The target was a DNA-binding transcriptional regulator of the ArsR family, from Alphaproteobacteria: MAERLSCETANLQARIDEASAFLKKLSNPDRLLICCALCDGERSVRELEDLLGIRQPGLSQQLAELREAGLVSARKAGKQVFYQLADPRVSRFISTMHDLFCS

The starting binder was a nanobody (VHH): QWQLVESGGGLVQAGGSLRLSCTASGFTIGDYDTGWYRQTAGNEREWVAFIILKWLARYADSVKGRFTISRDNAKNTVYLQMNSLKPEDTAVYYCAASPKGRGGLSWGQGTPVTVSS

Backbone model:
């Protein structure tokens, strides 16, 4: 019985390149932590500093890396800037990491 | 309505251990990011350890390998197990919780820890 292989299997190289780029961005510990902190909803830059203990300007640099990669997005609300996850794969990835590494 | 109450501080000899507790009332501690800061006289509060996303523990470099943060949801309590204590760990320890999207941290009253040489 042949299990129905999708055309996605035939396009595996393009998917590998995309997955590799995604993993490269999330392999940095600070970027991974920022994404974890955003899994439950948006947070301001100040909230991220308070939670993560990441000092400026490093926090802003990592947020810029994530934004440029399309993994997070920013919105302004008055004097504050709020970040949220922009790629639905990030929260699924983090949930999977939790399942694999936590007991 | 939100309250955080620290306990477990005291005087301990260098090399010793101490377990701090922080019990929440008015909210479920497991629904929020929670952790510990500490403060020495004349200085700003220093980030020590936090639990993020209900499971991810993060520590300041100065305490890694010696301190462990944990949570007991049934008791609505977060703990800081402090081992191999040094005189430089002497501070008032504050429990903190992040009320998502509201800015700032909610703080306890603090529990003093003194590590004698």
């Amino acid at each position: 019985m042949a299990e129905r292989l999708s055309c996605e299997t035939a396009n595996l190289q393009a998917r590998i390149d995309e997955a590799s780029a995604f993993l490269k961005k999330l392999s940095n510990p600070d970027r991974l932590l920022i994404c974890c902190a955003l899994c439950d909803g948006e947070r301001s830059v100040r909230e991220l500093e308070d939670l993560l203990g990441i000092r400026q300007p490093g926090l802003s640099q990592q947020l810029a890396e994530l934004r440029e990669a399309g993994l997070v997005s920013a919105r302004k609300a008055g004097k504050q800037v709020f970040y949220q996850l922009a790629d639905p794969r990030v929260s699924r990835f983090i949930s999977t990491m939790h399942d694999l590494f936590c007991s | 309505q939100w309250q955080l109450v620290e306990s477990g501080g005291g005087l301990v000899q260098a090399g010793g251990s101490l377990r701090l507790s922080c019990t929440a009332s008015g909210f479920t501690i497991g629904d929020y990011d929670t952790g510990w800061y500490r403060q020495t006289a004349g200085n700003e509060r220093e980030w020590v350890a936090f639990i993020i996303l209900k499971w991810l523990a993060r520590y300041a470099d100065s305490v890694k390998g010696r301190f462990t943060i944990s949570r007991d949801n049934a008791k609505n309590t977060v703990y800081l197990q402090m081992n191999s204590l040094k005189p430089e760990d002497t501070a008032v320890y504050y429990c903190a919780a992040s009320p998502k999207g509201r800015g700032g941290l909610s703080w306890g009253q603090g529990t003093p820890v003194t590590v004698s040489s």

The site was mostly helical, with the target's nonpolar L33, C36, A37, L51 and L52 lying among the charged D40, R43, E47 and D50. The binder's CDR2 covered much of the nonpolar surface, while CDR3 ran along the acidic residues. D33 in CDR1 formed a salt bridge with target R43, and framework residues Y37 and W47 hydrogen-bonded to the target backbone. Numbering is sequential along each chain and follows no antibody scheme.

All structures and outcomes here were computed, and none was measured.

## S98R+G103H

This pair of CDR3 replacements was predicted to be deleterious. Binder S98 had grazed target R43 and L51, and the backbone of G103 had hydrogen-bonded to target E47. The mutant could not be placed reliably on the target, so neither replacement could be singled out. The starting sequence remained the working design.

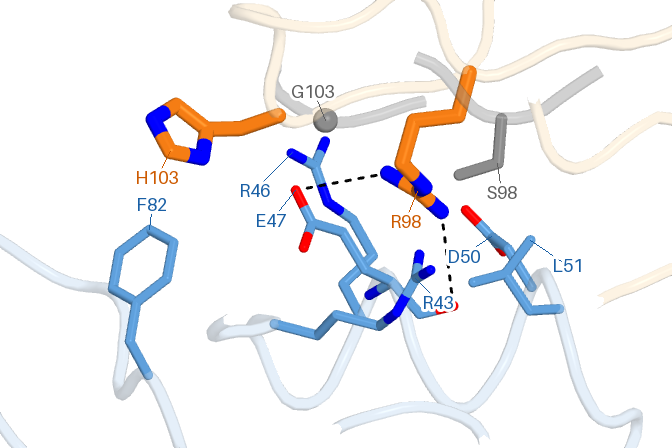
S98R+G103H near target R43, E47, D50 and L51, with old side chains in gray, new ones in orange and target residues in blue. The close-ups each come from a single predicted structure, whose polar contacts are dashed; the text counts only contacts that most of the models share.

## G104E

G104E, also in CDR3, was predicted to be neutral and was not kept. The glycine had only brushed target D50, and the glutamate found no lasting partner, perhaps because it could turn toward solvent.

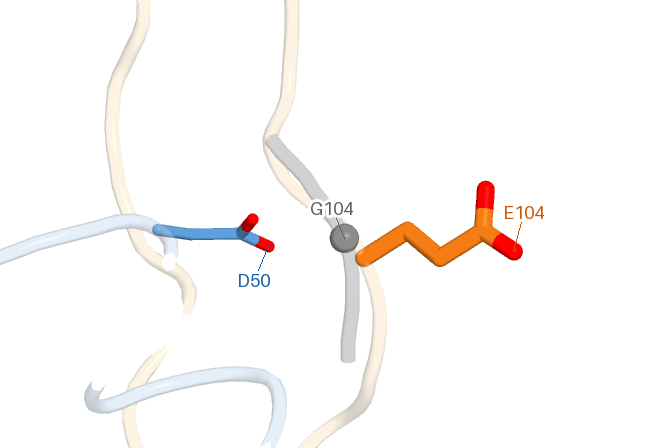
G104E beside target D50.

## D33Y+I52R

With D33Y+I52R, the nanobody was predicted to bind more weakly, and both replacements were dropped. Binder D33 had paired with target R43 and leaned on L51, while I52 in CDR2 had rested against target A37 and L52. No dependable complex emerged. Losing the salt bridge and pushing a charge onto nonpolar surface were both plausible costs.

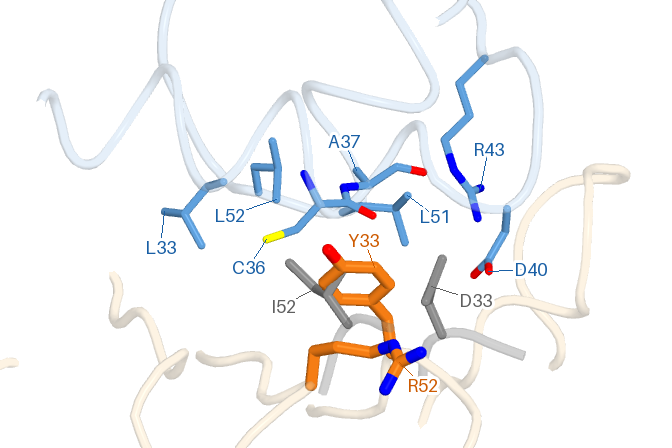
D33Y+I52R among target A37, R43, L51 and L52.

## L105R

Replacing CDR3's L105 with arginine was predicted to be deleterious, so the leucine stayed. It had lain against target D50, seemingly a natural partner for arginine, but the mutant's placement was too uncertain to reveal a cause.

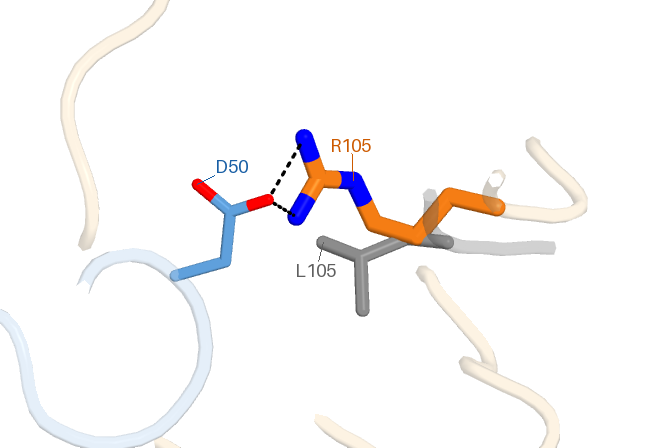
L105R beside target D50.

## L53S

The prediction for L53S in CDR2 was neutral, and it was not adopted. Leucine had covered target C36 and C39, whereas serine only skimmed C36 and D40. Elsewhere, binder Y37, W47 and R102 lost hydrogen bonds, and D33 came near the like-charged target E47. In possible compensation, binder I52 reached target L51 and binder S98 hydrogen-bonded to target D50.

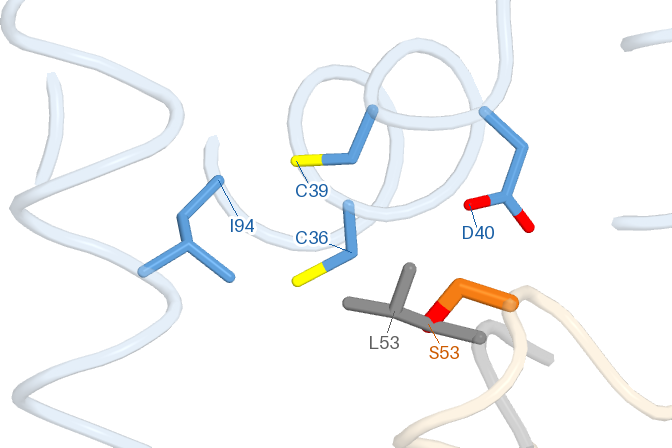
L53S near target C36, C39 and D40.

## S98L+K100P+R102Q

This triple CDR3 mutant was predicted to bind more weakly and was discarded. Binder S98 had made little contact, but K100 had held target D40 through a salt bridge and a hydrogen bond to its backbone, despite sitting near the positive R43. The backbone of binder R102 had bonded to target E47. Without a trustworthy model of the mutant complex, the loss could not be assigned to any one change.

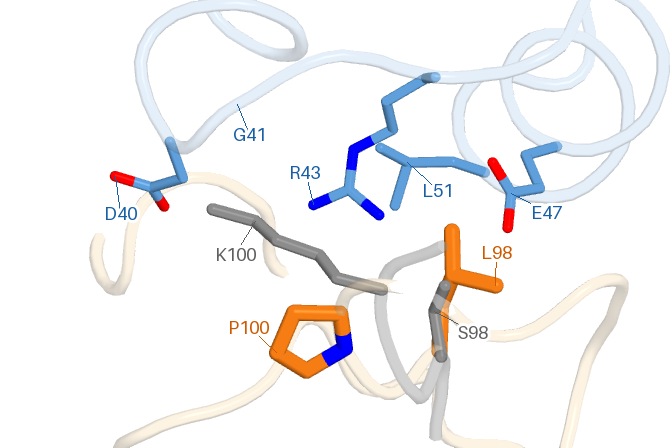
S98L and K100P near target D40, R43, E47 and L51.

## S98R

On its own, S98R was predicted to be deleterious, and the working design was unchanged. The serine had sat just within reach of target R43 and L51. The mutant had no convincing placement, but a long, positive side chain beside R43 might well have been repelled. This replacement could also have accounted for the S98R+G103H result.

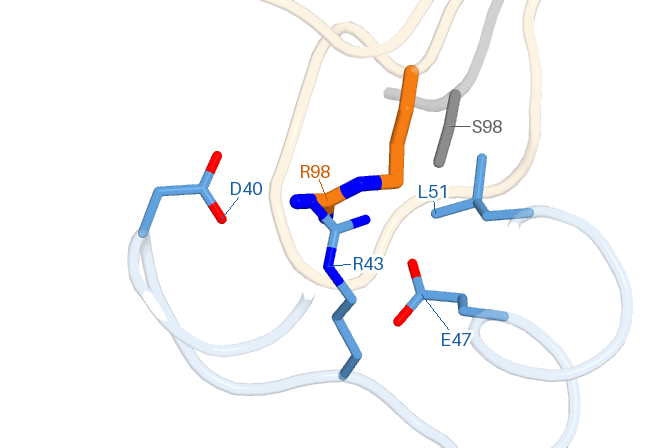
S98R near target D40, R43, E47 and L51.

## I52H+G104N

Weaker binding was predicted for I52H+G104N, which was set aside. Binder I52 had contacted target A37 and L52, while G104 had scarcely met D50. The new contacts could not be established. Since position 104 had tolerated glutamate, the likelier cause was a polar histidine facing a hydrophobic patch.

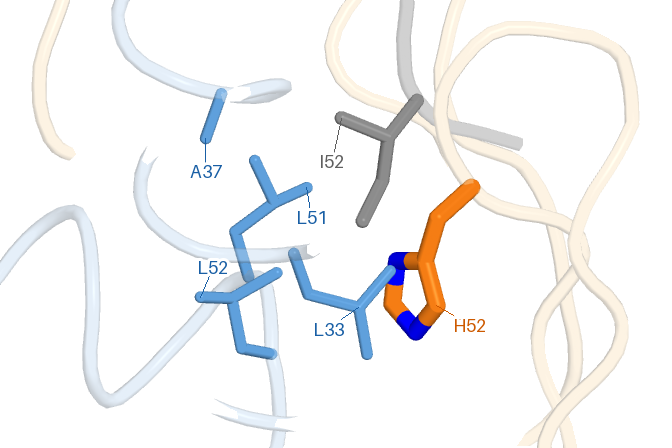
I52H among target L33, A37, L51 and L52.

## R58N

R58N in CDR2 was predicted to be beneficial and entered the working design. Arginine had formed a salt bridge with target D30, hydrogen-bonded to the backbone of L52 and rested on L33. Asparagine kept only the L33 contact, and binder G101 lost its backbone bond to target E47. These losses did not explain the improvement.

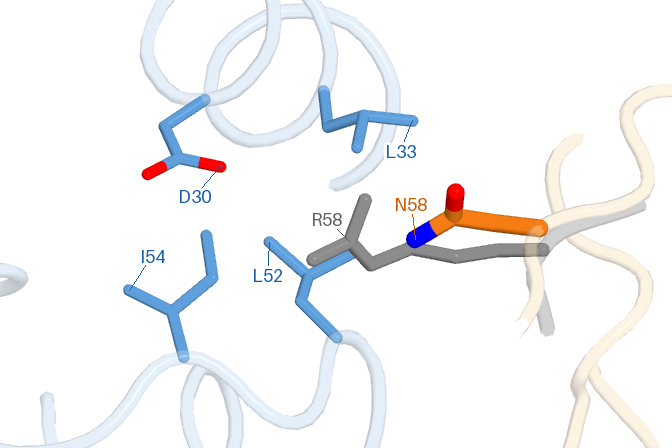
R58N near target D30, L33 and L52.

## L53T+G104R

Added to the new working design, L53T+G104R was predicted to be neutral and was not retained. Threonine touched target C36 as leucine had, and arginine at 104 found no stable contact, like glutamate before it. Binder Y37 lost its hydrogen bond and K100 its salt bridge to target D40. Meanwhile binder W47 moved its bond from the backbone of target L51 to that of D50, and binder I52 gained contact with L51.

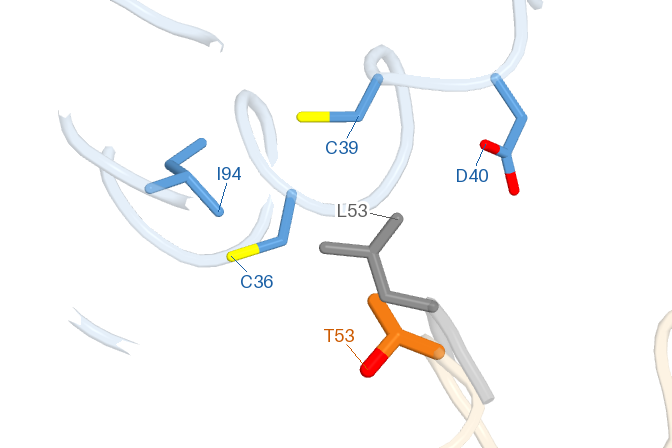
L53T near target C36, C39 and D40.

## L105R in the presence of N58

L105R was again predicted to be deleterious and was left out. This time the complex could be modelled: arginine kept leucine's contact with target D50 and added a salt bridge, while binder W47 and N58 gained hydrogen bonds to the target backbone. The contacts did not account for the result, although exposed salt bridges often barely repay the cost of shedding water.

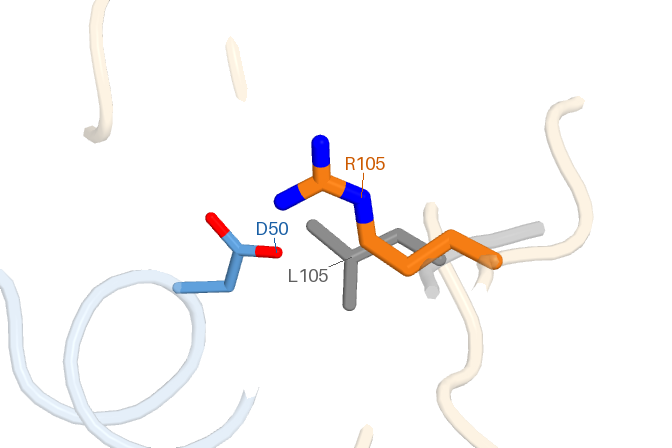
L105R with target D50.

## L53S+K100P

The L53S+K100P mutant was predicted to bind more weakly and went no further. Serine loosened the contact with target C36. Proline gave up lysine's packing and salt bridge with target D40 and only brushed R43 and E47. Binder I52 gained contact with target L51 and L52, and W47 switched backbone partners. Earlier neutral mutants had carried L53S or lacked that salt bridge, so the cost may have come from loosening both spots together.

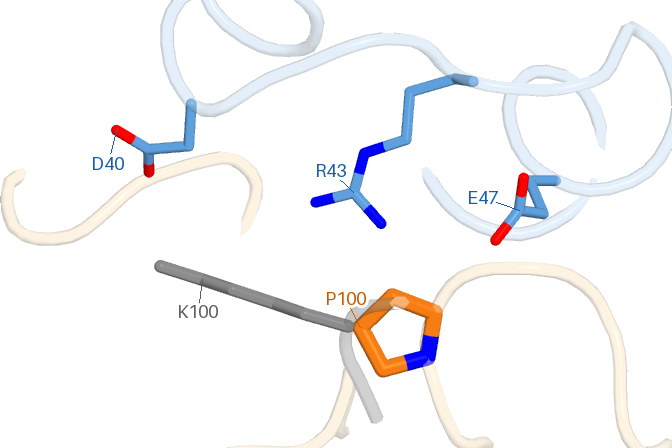
K100P near target D40, R43 and E47.

## R102A

R102A in CDR3 left predicted binding essentially unchanged and was not carried forward. Arginine had hardly touched target E47, and alanine bonded to it through the backbone, suggesting that the long side chain contributed little. Binder L56 lost its contact with target L33.

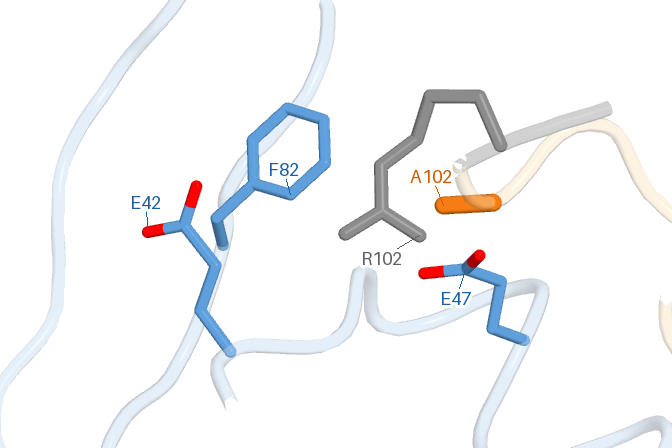
R102A near target E42, E47 and F82.

## L53N+S98L

With L53N+S98L, the nanobody was predicted to bind more tightly, and both replacements joined the working design. Where binder L53 had simply rested on target C36, asparagine hydrogen-bonded to the backbone of C36 and A37, bonded to R43 and lay against D40. Leucine at 98 extended serine's contact with target L51 to include E47, and binder I52 also reached L51.

Asparagine's amide can both donate and accept hydrogen bonds, which may have suited this junction of helix and loop, while leucine offered more surface without a charge. Neither was tested alone, so the credit belonged to the pair.

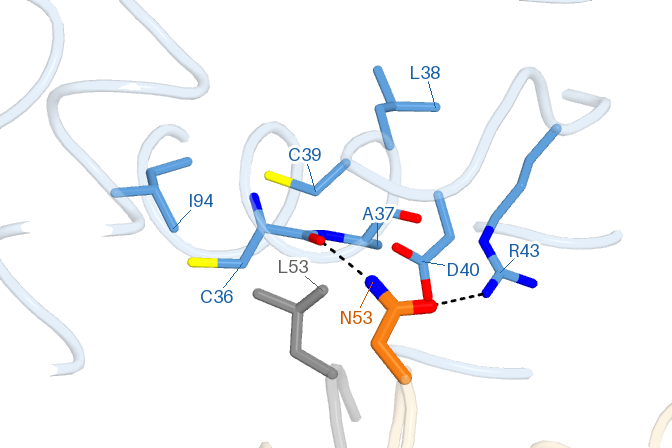
L53N among target C36, A37, D40 and R43.

## K100P

K100P alone was predicted to be neutral and was not kept. By now the binder's lysine had no persistent contact with the target, and proline made none either. Unlike in the earlier K100P mutants, there was no grip on target D40 to lose, which probably explained the tolerance.

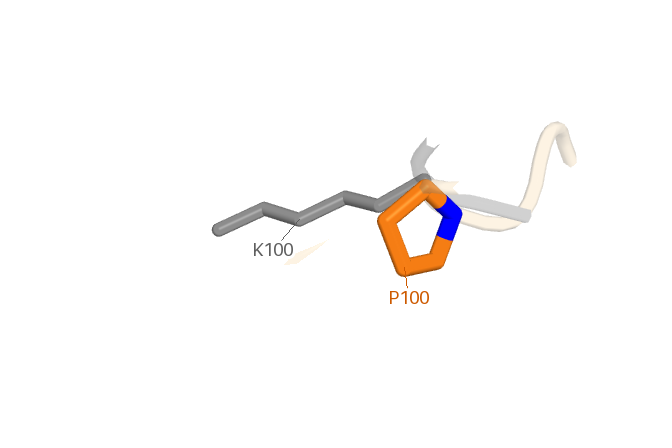
K100P, with no target residue close enough to be drawn.

## A57L+P99I+K100P

The combination A57L+P99I+K100P was predicted to be beneficial and became the working design. Position 57 in CDR2 and positions 99 and 100 in CDR3 had no stable target contacts before or after. Elsewhere, binder W55 gained contact with target C36, and N58 hydrogen-bonded to the backbone of target L52. The effect was presumably indirect, perhaps through loop shape, and could not be traced to one replacement.

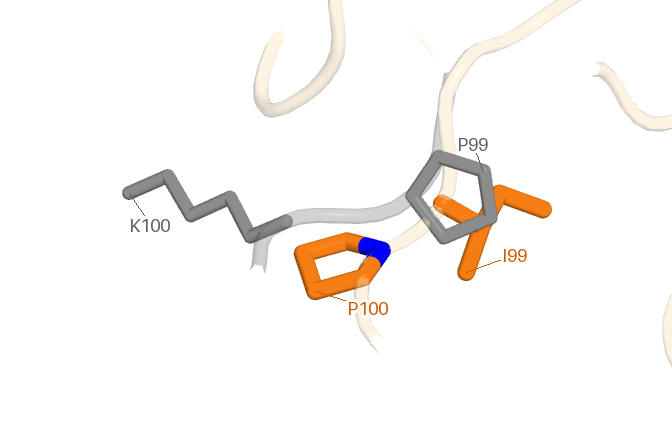
P99I and K100P, with no target residue close enough to be drawn.

## The resulting design

The best design carried L53N+A57L+R58N+S98L+P99I+K100P and was predicted to be far better than the start, with moderate confidence in its modelled interface. Its sequence was: QWQLVESGGGLVQAGGSLRLSCTASGFTIGDYDTGWYRQTAGNEREWVAFIINKWLLNYADSVKGRFTISRDNAKNTVYLQMNSLKPEDTAVYYCAALIPGRGGLSWGQGTPVTVSS

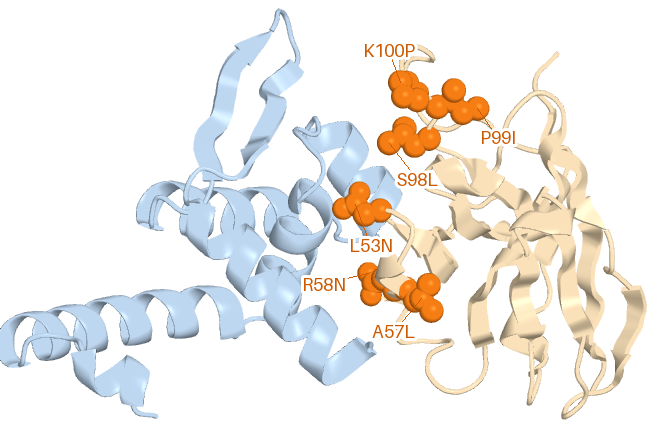
The whole final complex, with the target in pale blue, the binder in pale orange and side chains that differ from the start as orange spheres.

For this target, the predictions favored a hydrophobic center. Binder W47, F50 and I52 gathered around target L51 and L52, L56 covered L33 and C36, and W55 reached C36, I94 and H98. Around that center, the favored design had an acid at binder position 33 for target R43, and hydrogen bonds to the target backbone from Y37, W47 and small neutral amides at 53 and 58. In CDR3, leucines at 98 and 105 lay against the target's E47, D50 and L51, while the side chains at 102 and 104 seemed to matter little.

The predictions disfavored arginine at binder positions 98 and 105, and preferred asparagine to it at 58, even though it could form salt bridges at 58 and 105. They also argued against a charged or polar residue at 52 and against losing D33, although that evidence came only from double mutants.